The target is a lipocalin-like domain-containing protein from Bacteroidota.

Target sequence: MSPSDVAETLVSGEWVITYFFDSDQEETSHFNGYVFQFAESGTLTATKGMTTVTGTWSSGNDDGQAKIYISFSTPEDFEELSDDWYVLERTNSKIRLEDVSGGNGGTDLLTFEKN

Starting antibody Fv, with each chain numbered sequentially: VH: QVQLQESGAELVRPGASVKLSCKASGYSLLFVRMNWVKQRPGQGLEWIGNIFPGSGATNYNQKFKDKATLTVDKSSNTAYIQLSSPTSEDSAVYYCTRHRRHRFYWGQGTTLTVSA VL: DIQLTQSPALMSASPGEKVTMTCSASSSVKNLYWYQQKPRSSPKPWIYLRSNLASGVPARFSGSGSGTSYSLTISSMEAEDAATYYCQQVSNFKWTFGGGTKLELK

Modelled complex:
Amino acid sequence: MSPSDVAETLVSGEWVITYFFDSDQEETSHFNGYVFQFAESGTLTATKGMTTVTGTWSSGNDDGQAKIYISFSTPEDFEELSDDWYVLERTNSKIRLEDVSGGNGGTDLLTFEKN
Amino acid sequence: QVQLQESGAELVRPGASVKLSCKASGYSLLFVRMNWVKQRPGQGLEWIGNIFPGSGATNYNQKFKDKATLTVDKSSNTAYIQLSSPTSEDSAVYYCTRHRRHRFYWGQGTTLTVSA
Amino acid sequence: DIQLTQSPALMSASPGEKVTMTCSASSSVKNLYWYQQKPRSSPKPWIYLRSNLASGVPARFSGSGSGTSYSLTISSMEAEDAATYYCQQVSNFKWTFGGGTKLELK
Repeated sequence: MSPSDVAETLVSGEWVITYFFDSDQEETSHFNGYVFQFAESGTLTATKGMTTVTGTWSSGNDDGQAKIYISFSTPEDFEELSDDWYVLERTNSKIRLEDVSGGNGGTDLLTFEKN
Repeated sequence: QVQLQESGAELVRPGASVKLSCKASGYSLLFVRMNWVKQRPGQGLEWIGNIFPGSGATNYNQKFKDKATLTVDKSSNTAYIQLSSPTSEDSAVYYCTRHRRHRFYWGQGTTLTVSA
Repeated sequence: DIQLTQSPALMSASPGEKVTMTCSASSSVKNLYWYQQKPRSSPKPWIYLRSNLASGVPARFSGSGSGTSYSLTISSMEAEDAATYYCQQVSNFKWTFGGGTKLELK
């Protein structure tokens, strides 16, 4: 799968986190109620009611494997999402990501599904 | 593999500004907050502050707010600490360290000596 | 800001003895970390999230506690355990270290 295919999928809808595993614990519930929007501009927003958290995203490639870059500087729970994520799976409604950066300390997993 | 490579030992005169570096390898520092820690000879660990390189957002220990400036060069994957107007009280080992998802990695430290 | 107070500042133990040292927080913290440091070395991550042993840490070490009171225990002292131990917390991106407990071999 290409980085542009992943980016086109992400910008074409609203997304929710259905799985987040930080090498030690599942922390999916930190994101309950948040709806994510990936803007073509590179802005990434998460909205829950009146609350908006803003970060950035982009897509790329590393040795032929598609990657998604996510960056939030605040709050602490959202900073944990910041990474250069490898794309494990892409469908029209599901994006599964894996963090292999760091090499030590286990595997991190992140899944977005269309809302 | 995550590695933090700190710059070599420095000997400076009082008042001569100094900038210490910490080069990250095995990951992009853009997505991970970098912390700096001071340890004077025979003393404990003091947290200086941190920087999130993606946004440039910083947090400082109040004690070091007017002493230390934390920056990042994204193109070289390198974090920096600049110490203004060093005195003998700034003589210490300076560590860069990162914390990500309950994992901590430490550089080997840079010894700074401020001569009398 | 949260302050961490470690006790005792200095202790000694003979081989085989059980060792317990404490870390008290000025207000409740969610997670506490421990480091081991030997002379001329950087601190080594030792215990993370209160009770999980870092890679390579012997099973004789354990961590416990919650709220404002935490401890590190060595079930049976060995010579290589002589070191200084620091507790640390992270809250709202800010770090606090305890003053350290120096453990010497008796």

All structures and binding outcomes here are computed predictions, not measurements.

## Round 1: heavy-chain 33, 55 and 103

The mutations are heavy-chain R33I, S55R and R103Q. R33 forms a salt bridge with target E79 and hydrogen-bonds to the target's S73 backbone, while S55 and R103 only graze the target.

Together they are predicted to impair binding severely, leaving no reliable pose. Isoleucine cannot make arginine's polar bonds, which may contribute.

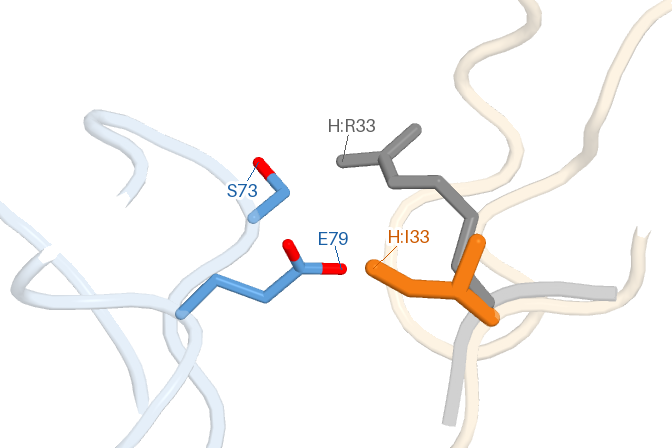
Heavy-chain R33I is overlaid on the earlier pose near S73 and E79, with the old side chain gray, the new one orange and target residues blue. The close-ups each come from a single predicted structure, whose polar contacts are dashed; only those that persist from model to model count as bonds in the text.

## Round 2: heavy-chain 27, 33 and 100

Heavy-chain Y27N, R33L and R100H come next. Y27 brushes target S101, R33 pairs with target E79, and R100 bonds to target D83 and the S82 backbone.

This variant is expected to bind far more weakly than the starting design. Its placement is uncertain, perhaps because two positive charges are withdrawn from an acidic surface.

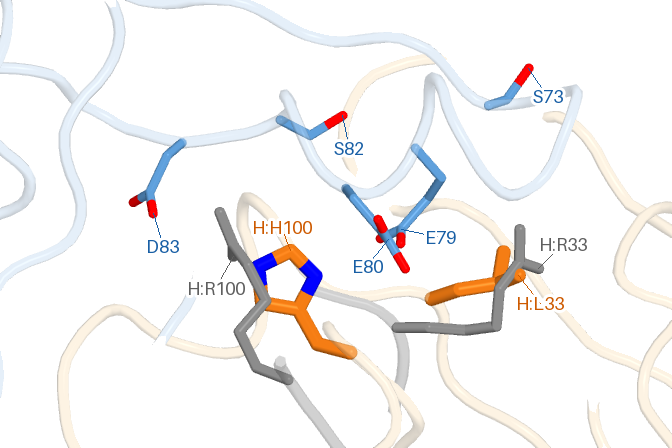
Heavy-chain R100H and R33L appear with target S73, E79, S82 and D83.

## Round 3: heavy-chain 33, 52 and 100

Heavy-chain R33N and R100N replace the same arginines, and F52K replaces a ring resting on target F72, S73 and E79.

The combination is likely a major setback, with no dependable pose. Asparagine is short and neutral, and lysine lacks a flat packing face.

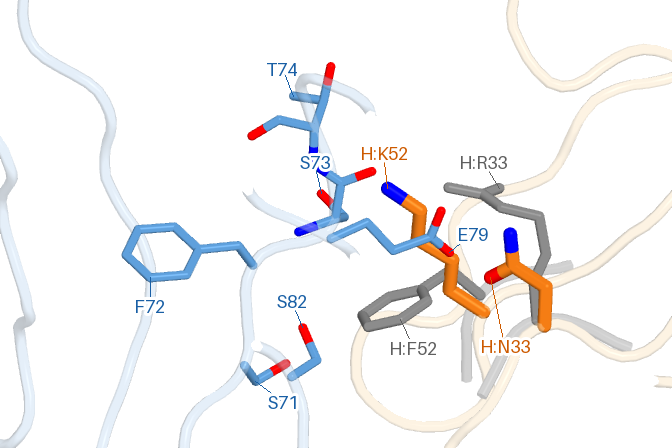
Heavy-chain F52K and R33N are overlaid on the earlier pose near target F72, S73 and E79.

## Round 4: heavy-chain 31 and 100, light-chain 93

Heavy-chain F31N and R100L accompany light-chain F93G. Beside R100's partner, target D83, F31 covers target Y69 to S71 and S82 to D84. F93 lies against target T74, P75, E76 and E79.

Predicted affinity is much lower, and no clear pose emerges. Removing two broadly packed rings plausibly costs much of the fit.

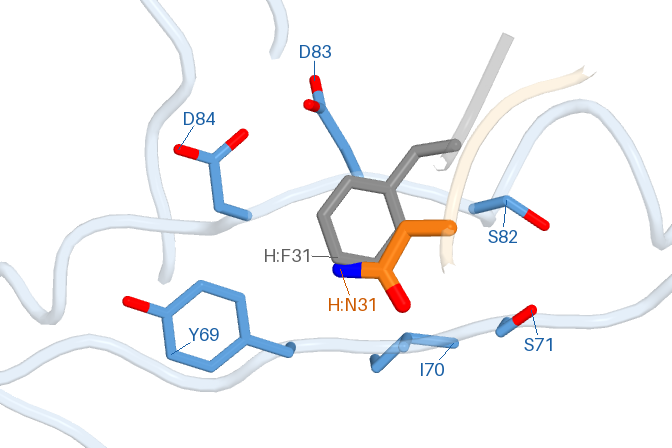
Heavy-chain F31N is shown with target Y69 to S71 and S82 to D84.

## Round 5: heavy-chain 52 and 103, light-chain 92

This round combines heavy-chain F52I and R103K with light-chain N92Y. F52 lies on target F72, R103 skims target S23 and G105, and N92's backbone bonds to target E76.

In the model, the variant falls far short of the starting design and has no settled pose. Isoleucine keeps position 52 hydrophobic, so shape may matter, though the other mutations could be responsible.

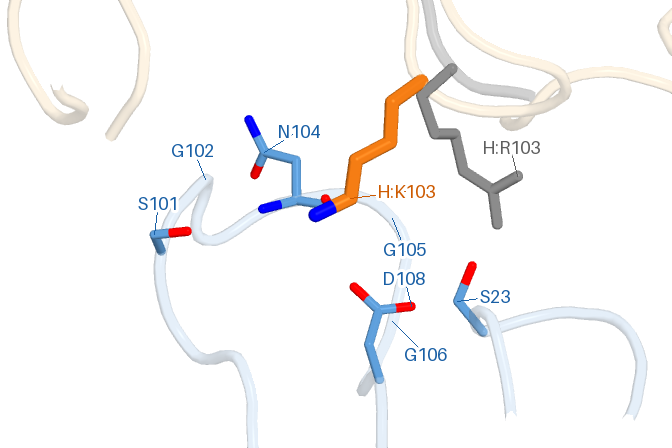
Heavy-chain R103K is overlaid on the earlier pose near target S23, G105 and D108.

## Round 6: heavy-chain 55, 101 and 103, light-chain 93

Heavy-chain S55R, R101G and R103G join light-chain F93Q. R101, in CDR-H3, forms salt bridges with target D83, D99 and D108 and packs against D22, E80 and W85.

These mutations are expected to weaken binding sharply, and the pose is unresolved. Glycines strip away side-chain contacts and may loosen the loop.

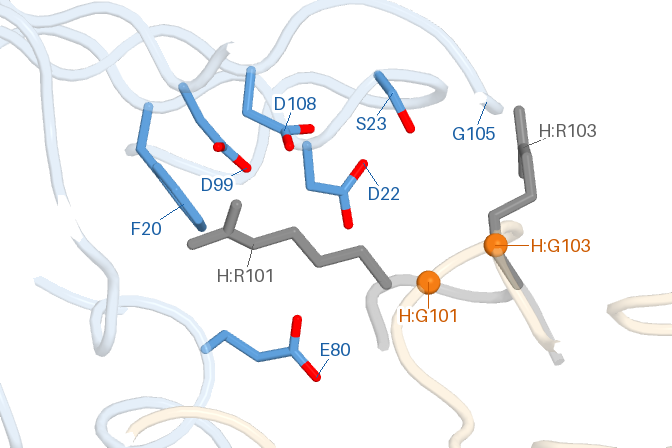
Heavy-chain R101G and R103G are overlaid on the earlier pose near target D22, D99 and D108.

## Round 7: light-chain 48, 92 and 93

The mutations are light-chain Y48W, N92D and F93Y. Framework residue Y48 grazes target D24, while N92 and F93 hold target E76 through their backbones.

Much weaker binding is predicted, without a trustworthy pose. Aspartate might repel target E76, and the larger rings might crowd their surroundings.

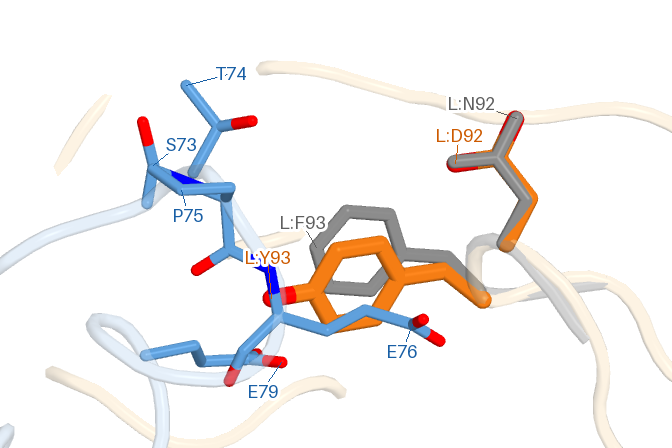
Light-chain F93Y and N92D are overlaid on the earlier pose near target T74, E76 and E79.

## Round 8: heavy-chain 100 and 101, light-chain 93

Heavy-chain R100L and R101D replace both arginines paired with target D83, and light-chain F93K replaces the ring on target P75.

This is likely a large step backward. The model cannot place the binder reliably, possibly because D101 brings negative charge to a cluster of target aspartates.

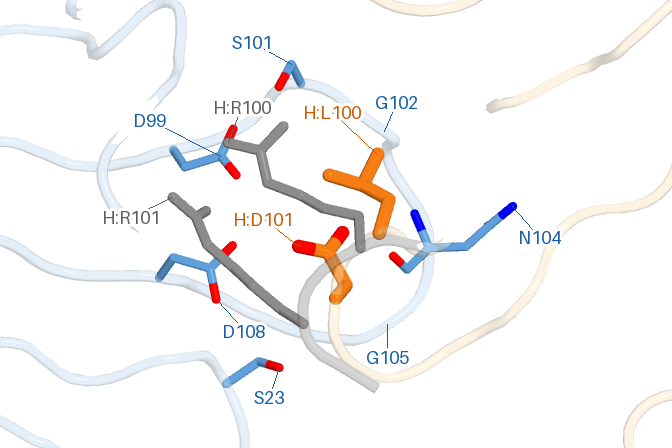
Heavy-chain R101D and R100L are overlaid on the earlier pose near target D99 and D108.

## Round 9: heavy-chain 52 and 103, light-chain 91

Heavy-chain F52Q and R103Y come with light-chain S91A. F52 packs against target F72, whereas R103 and S91 lightly touch target S23 and E76, respectively.

Computed affinity drops steeply, and the pose is doubtful. Since the other two contacts are marginal, losing the ring is the leading suspect.

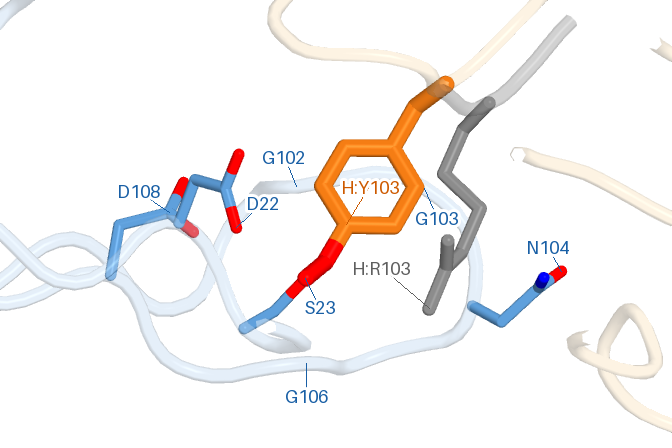
Heavy-chain R103Y appears with target D22, S23 and N104.

## Round 10: heavy-chain 52, 100 and 101, light-chain 49

Heavy-chain F52S, R100T and R101H replace the ring on target F72 and the arginines at target D83. Light-chain L49Y alters a glancing contact with target Q25.

The modelled binder badly underperforms the starting design, with no convincing pose. Several substantial contacts change at once, so no single mutation can be blamed.

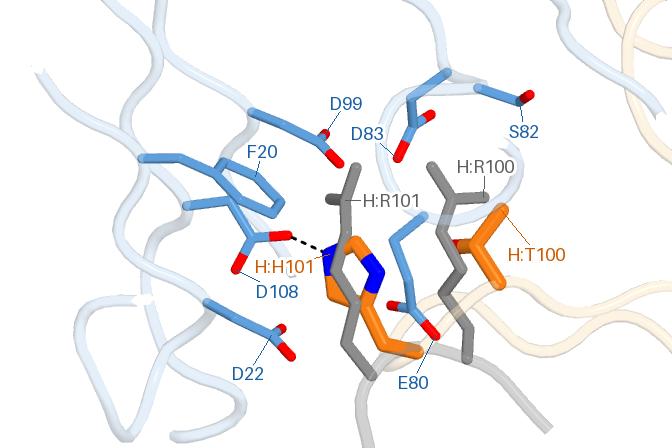
Heavy-chain R101H and R100T are shown with target D22, D83, D99 and D108.

## Round 11: heavy-chain 52 and 101, light-chain 49

Heavy-chain F52Q and R101A are combined with light-chain L49N, at positions facing target F72, the aspartate cluster and Q25, respectively.

They are predicted to damage binding heavily, leaving the pose undetermined. Alanine can neither reach nor bond with the target's acids, which may compound the loss of the ring.

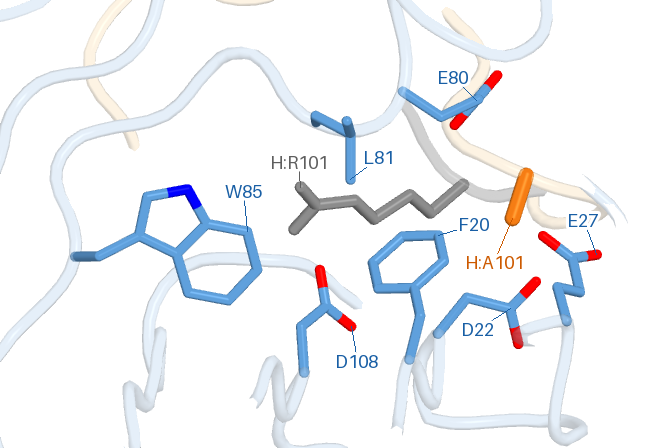
Heavy-chain R101A appears with target D22, E80, W85 and D108.

## Round 12: heavy-chain 101 and 102, light-chain 93

Heavy-chain R101H and H102N accompany light-chain F93H. R101 sits among the target's aspartates, H102 hydrogen-bonds to target D22, and F93 covers target T74 to E76.

This variant is predicted to bind more strongly than the starting design, and it becomes the best design so far.

Heavy-chain H101 hydrogen-bonds to target D22 and E27, while N102 keeps only faint contacts and R100 trades its D83 salt bridge for contact with target E80. Light-chain H93 retains packing and adds hydrogen bonds to target T74 and E79. Histidine's compact, polar ring may suit both acidic sites.

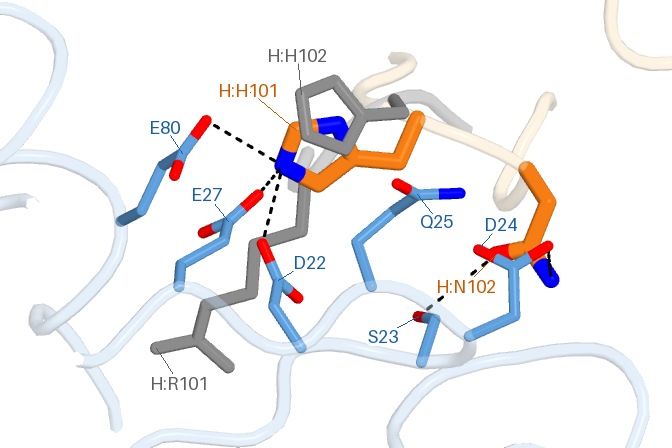
Heavy-chain R101H and H102N appear near target D22, Q25 and E27, with the old binder overlaid on the new pose.

## Round 13: heavy-chain 52, 55 and 102

The mutations are heavy-chain F52Y, S55D and the reversion N102H. F52 packs on target F72, S73, E79 and S82, while S55 grazes target S73 and N102 skims target S23, D24 and N104.

The set is likely an improvement on the best design so far, and it is carried forward.

Y52 still packs on target F72 and S73 and now hydrogen-bonds to S71 and S82. D55 bonds to target S73, H102 bonds to target E27, and R100 regains target D83. Unlike earlier replacements at 52, tyrosine keeps the ring while adding a hydroxyl, which may account for part of the gain.

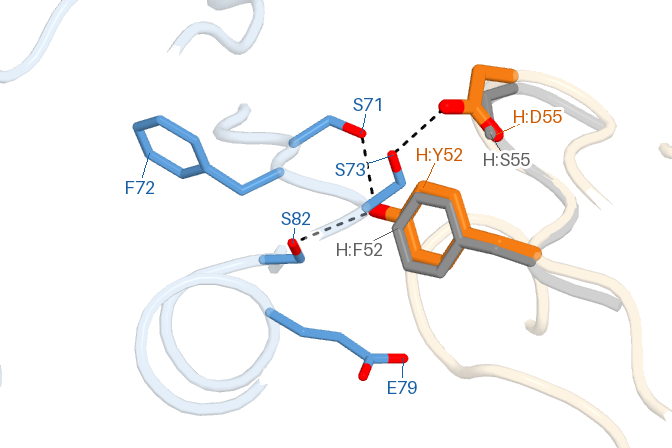
Heavy-chain F52Y and S55D are shown with target S71, F72, S73 and S82.

## Round 14: heavy-chain 100 and 105, light-chain 49

Heavy-chain R100H and Y105F join light-chain L49F. R100 holds target D83 and the S82 backbone, Y105 packs on and bonds to target N104, and L49 rests on target Q25.

Predicted affinity is about the same, so the round 13 design stays.

H100 loses the salt bridge but keeps the backbone bond and packs on target E80. F105 lies against target G103 and N104, and F49 against target Q25. The salt bridge at 100 thus seems dispensable here, which casts more suspicion on the other mutations in round 2.

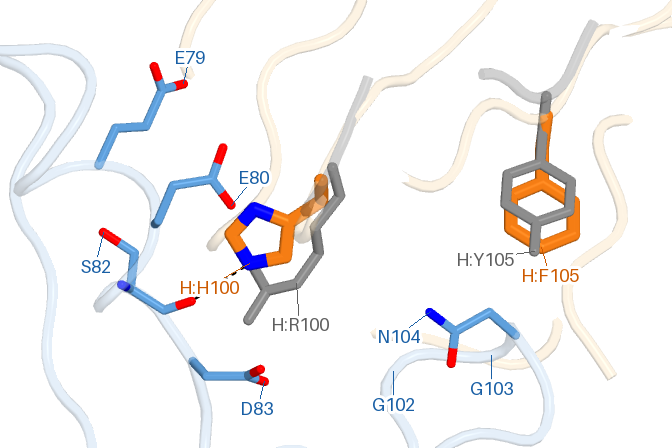
Heavy-chain R100H and Y105F appear with target E80, S82, D83 and N104.

## Round 15: heavy-chain 27, 31 and 33

Heavy-chain Y27R, F31L and R33F all fall in CDR-H1. Y27 brushes target S101, F31 covers target Y69 and S82 to D84, and R33 pairs with target E79.

The variant is predicted to trail the best design so far by a wide margin, with no credible pose. Leucine offers less surface than F31, and phenylalanine cannot replace R33's charge, so either could be at fault.

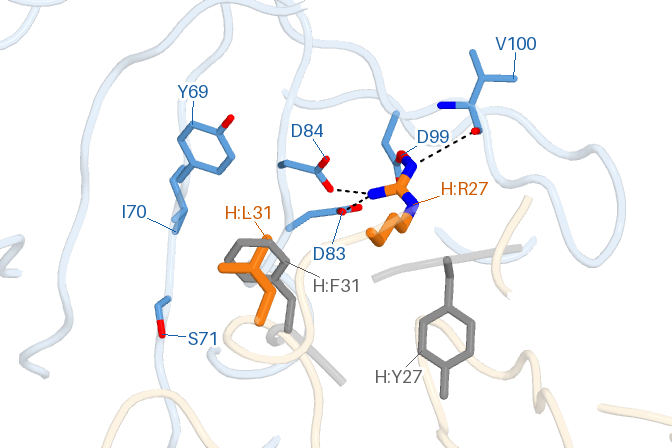
Heavy-chain F31L and Y27R are shown with target Y69, D83, D84 and D99.

## Round 16: heavy-chain 27, 28 and 99, light-chain 93

Heavy-chain Y27R, S28N and H99K come with the light-chain reversion H93F. Y27 scarcely meets the target, and S28 and H99 make no lasting contact. H93 hydrogen-bonds to target S73, T74 and E79.

Together they are predicted to improve binding, making this the best design so far.

Heavy-chain R27 forms salt bridges with target D84 and D99 and bonds to Y86, despite the like charge of target K67 nearby. N28 hydrogen-bonds to target D83, D84 and D99, and K99 pairs with target E80. Light-chain F93 keeps the packing without histidine's side-chain bonds. The gain probably comes from idle positions engaging the target's acids, which suggests that F31L or R33F drove the loss in round 15.

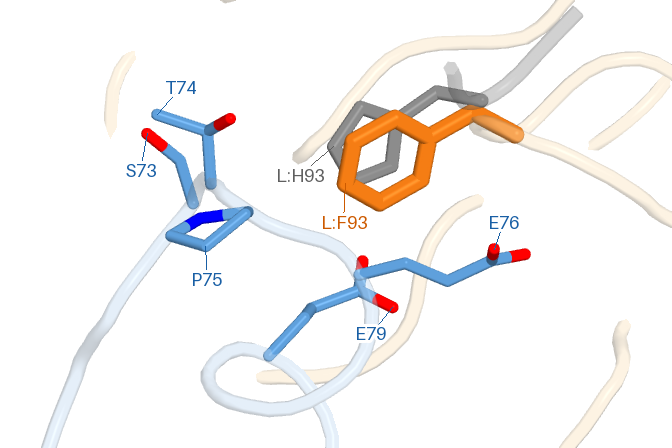
Light-chain H93F appears with target S73 to E76 and E79.

## Round 17: heavy-chain 27, 54 and 101

Heavy-chain G54L is combined with the reversions R27Y and H101R. G54 has no stable target contact, R27 pairs with target D84 and D99, and H101 hydrogen-bonds to target E80 and D108.

This variant is expected to bind far more weakly than the best design so far, and it is dropped.

R101 recovers its salt bridges with target D83, D99 and D108, but Y27 disengages and L54 only grazes target T56 and S71. N28 also loses target D99, and K99 loses target E80. R101 may compete with them for the same acids, so its salt bridges need not be a net gain.

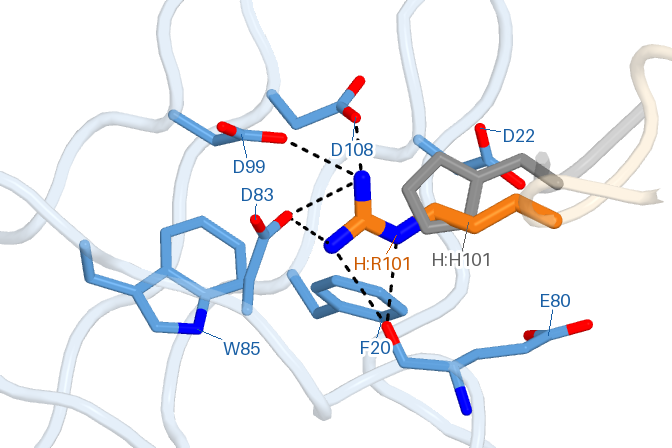
Heavy-chain H101R is shown with target D22, E80, D83, D99 and D108.

## What the predictions favor

The best design overall comes from round 16. It carries heavy-chain Y27R, S28N, F52Y, S55D, H99K and R101H, has a confidently modelled interface, and is predicted to bind far better than the starting design.

Final sequence: VH: QVQLQESGAELVRPGASVKLSCKASGRNLLFVRMNWVKQRPGQGLEWIGNIYPGDGATNYNQKFKDKATLTVDKSSNTAYIQLSSPTSEDSAVYYCTRKRHHRFYWGQGTTLTVSA VL: DIQLTQSPALMSASPGEKVTMTCSASSSVKNLYWYQQKPRSSPKPWIYLRSNLASGVPARFSGSGSGTSYSLTISSMEAEDAATYYCQQVSNFKWTFGGGTKLELK

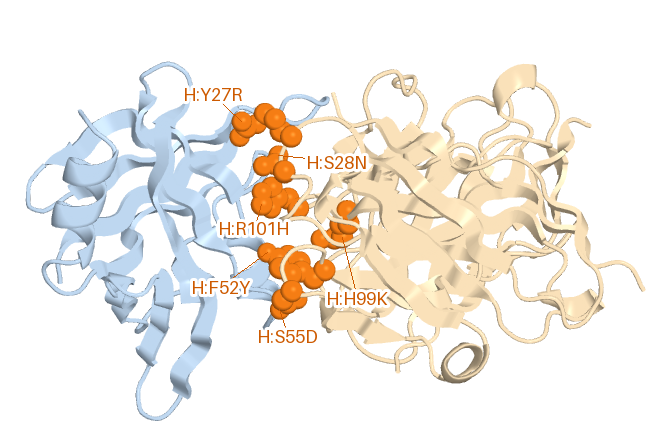
The final complex shows the target in pale blue and the binder in pale orange, with side chains that differ from the start as orange spheres.

Because mutations always come in groups, each positional preference is an inference. The predictions favor positive charge spread across this acidic surface: heavy-chain R27 at target D84 and D99, R33 at E79, K99 at E80, and R100 at D83, where histidine also seems tolerated. Neutral hydrogen-bond donors fill the gaps, with heavy-chain N28 among the target's aspartates and H101 and H102 near target D22, E27 and D108. Heavy-chain D55 fits beside the uncharged target S73.

Flat rings supply the packing: heavy-chain F31 over target Y69 and D84, heavy-chain Y52 against target F72, and light-chain phenylalanine or histidine at 93 along target T74 to E76.

The predictions argue against replacing heavy-chain F31 or R33, removing the ring at heavy-chain 52, or putting a tiny or acidic side chain at heavy-chain 101. They also caution against adding negative charge beside target E76, or crowding in an arginine where its neighbors already engage the target's acids.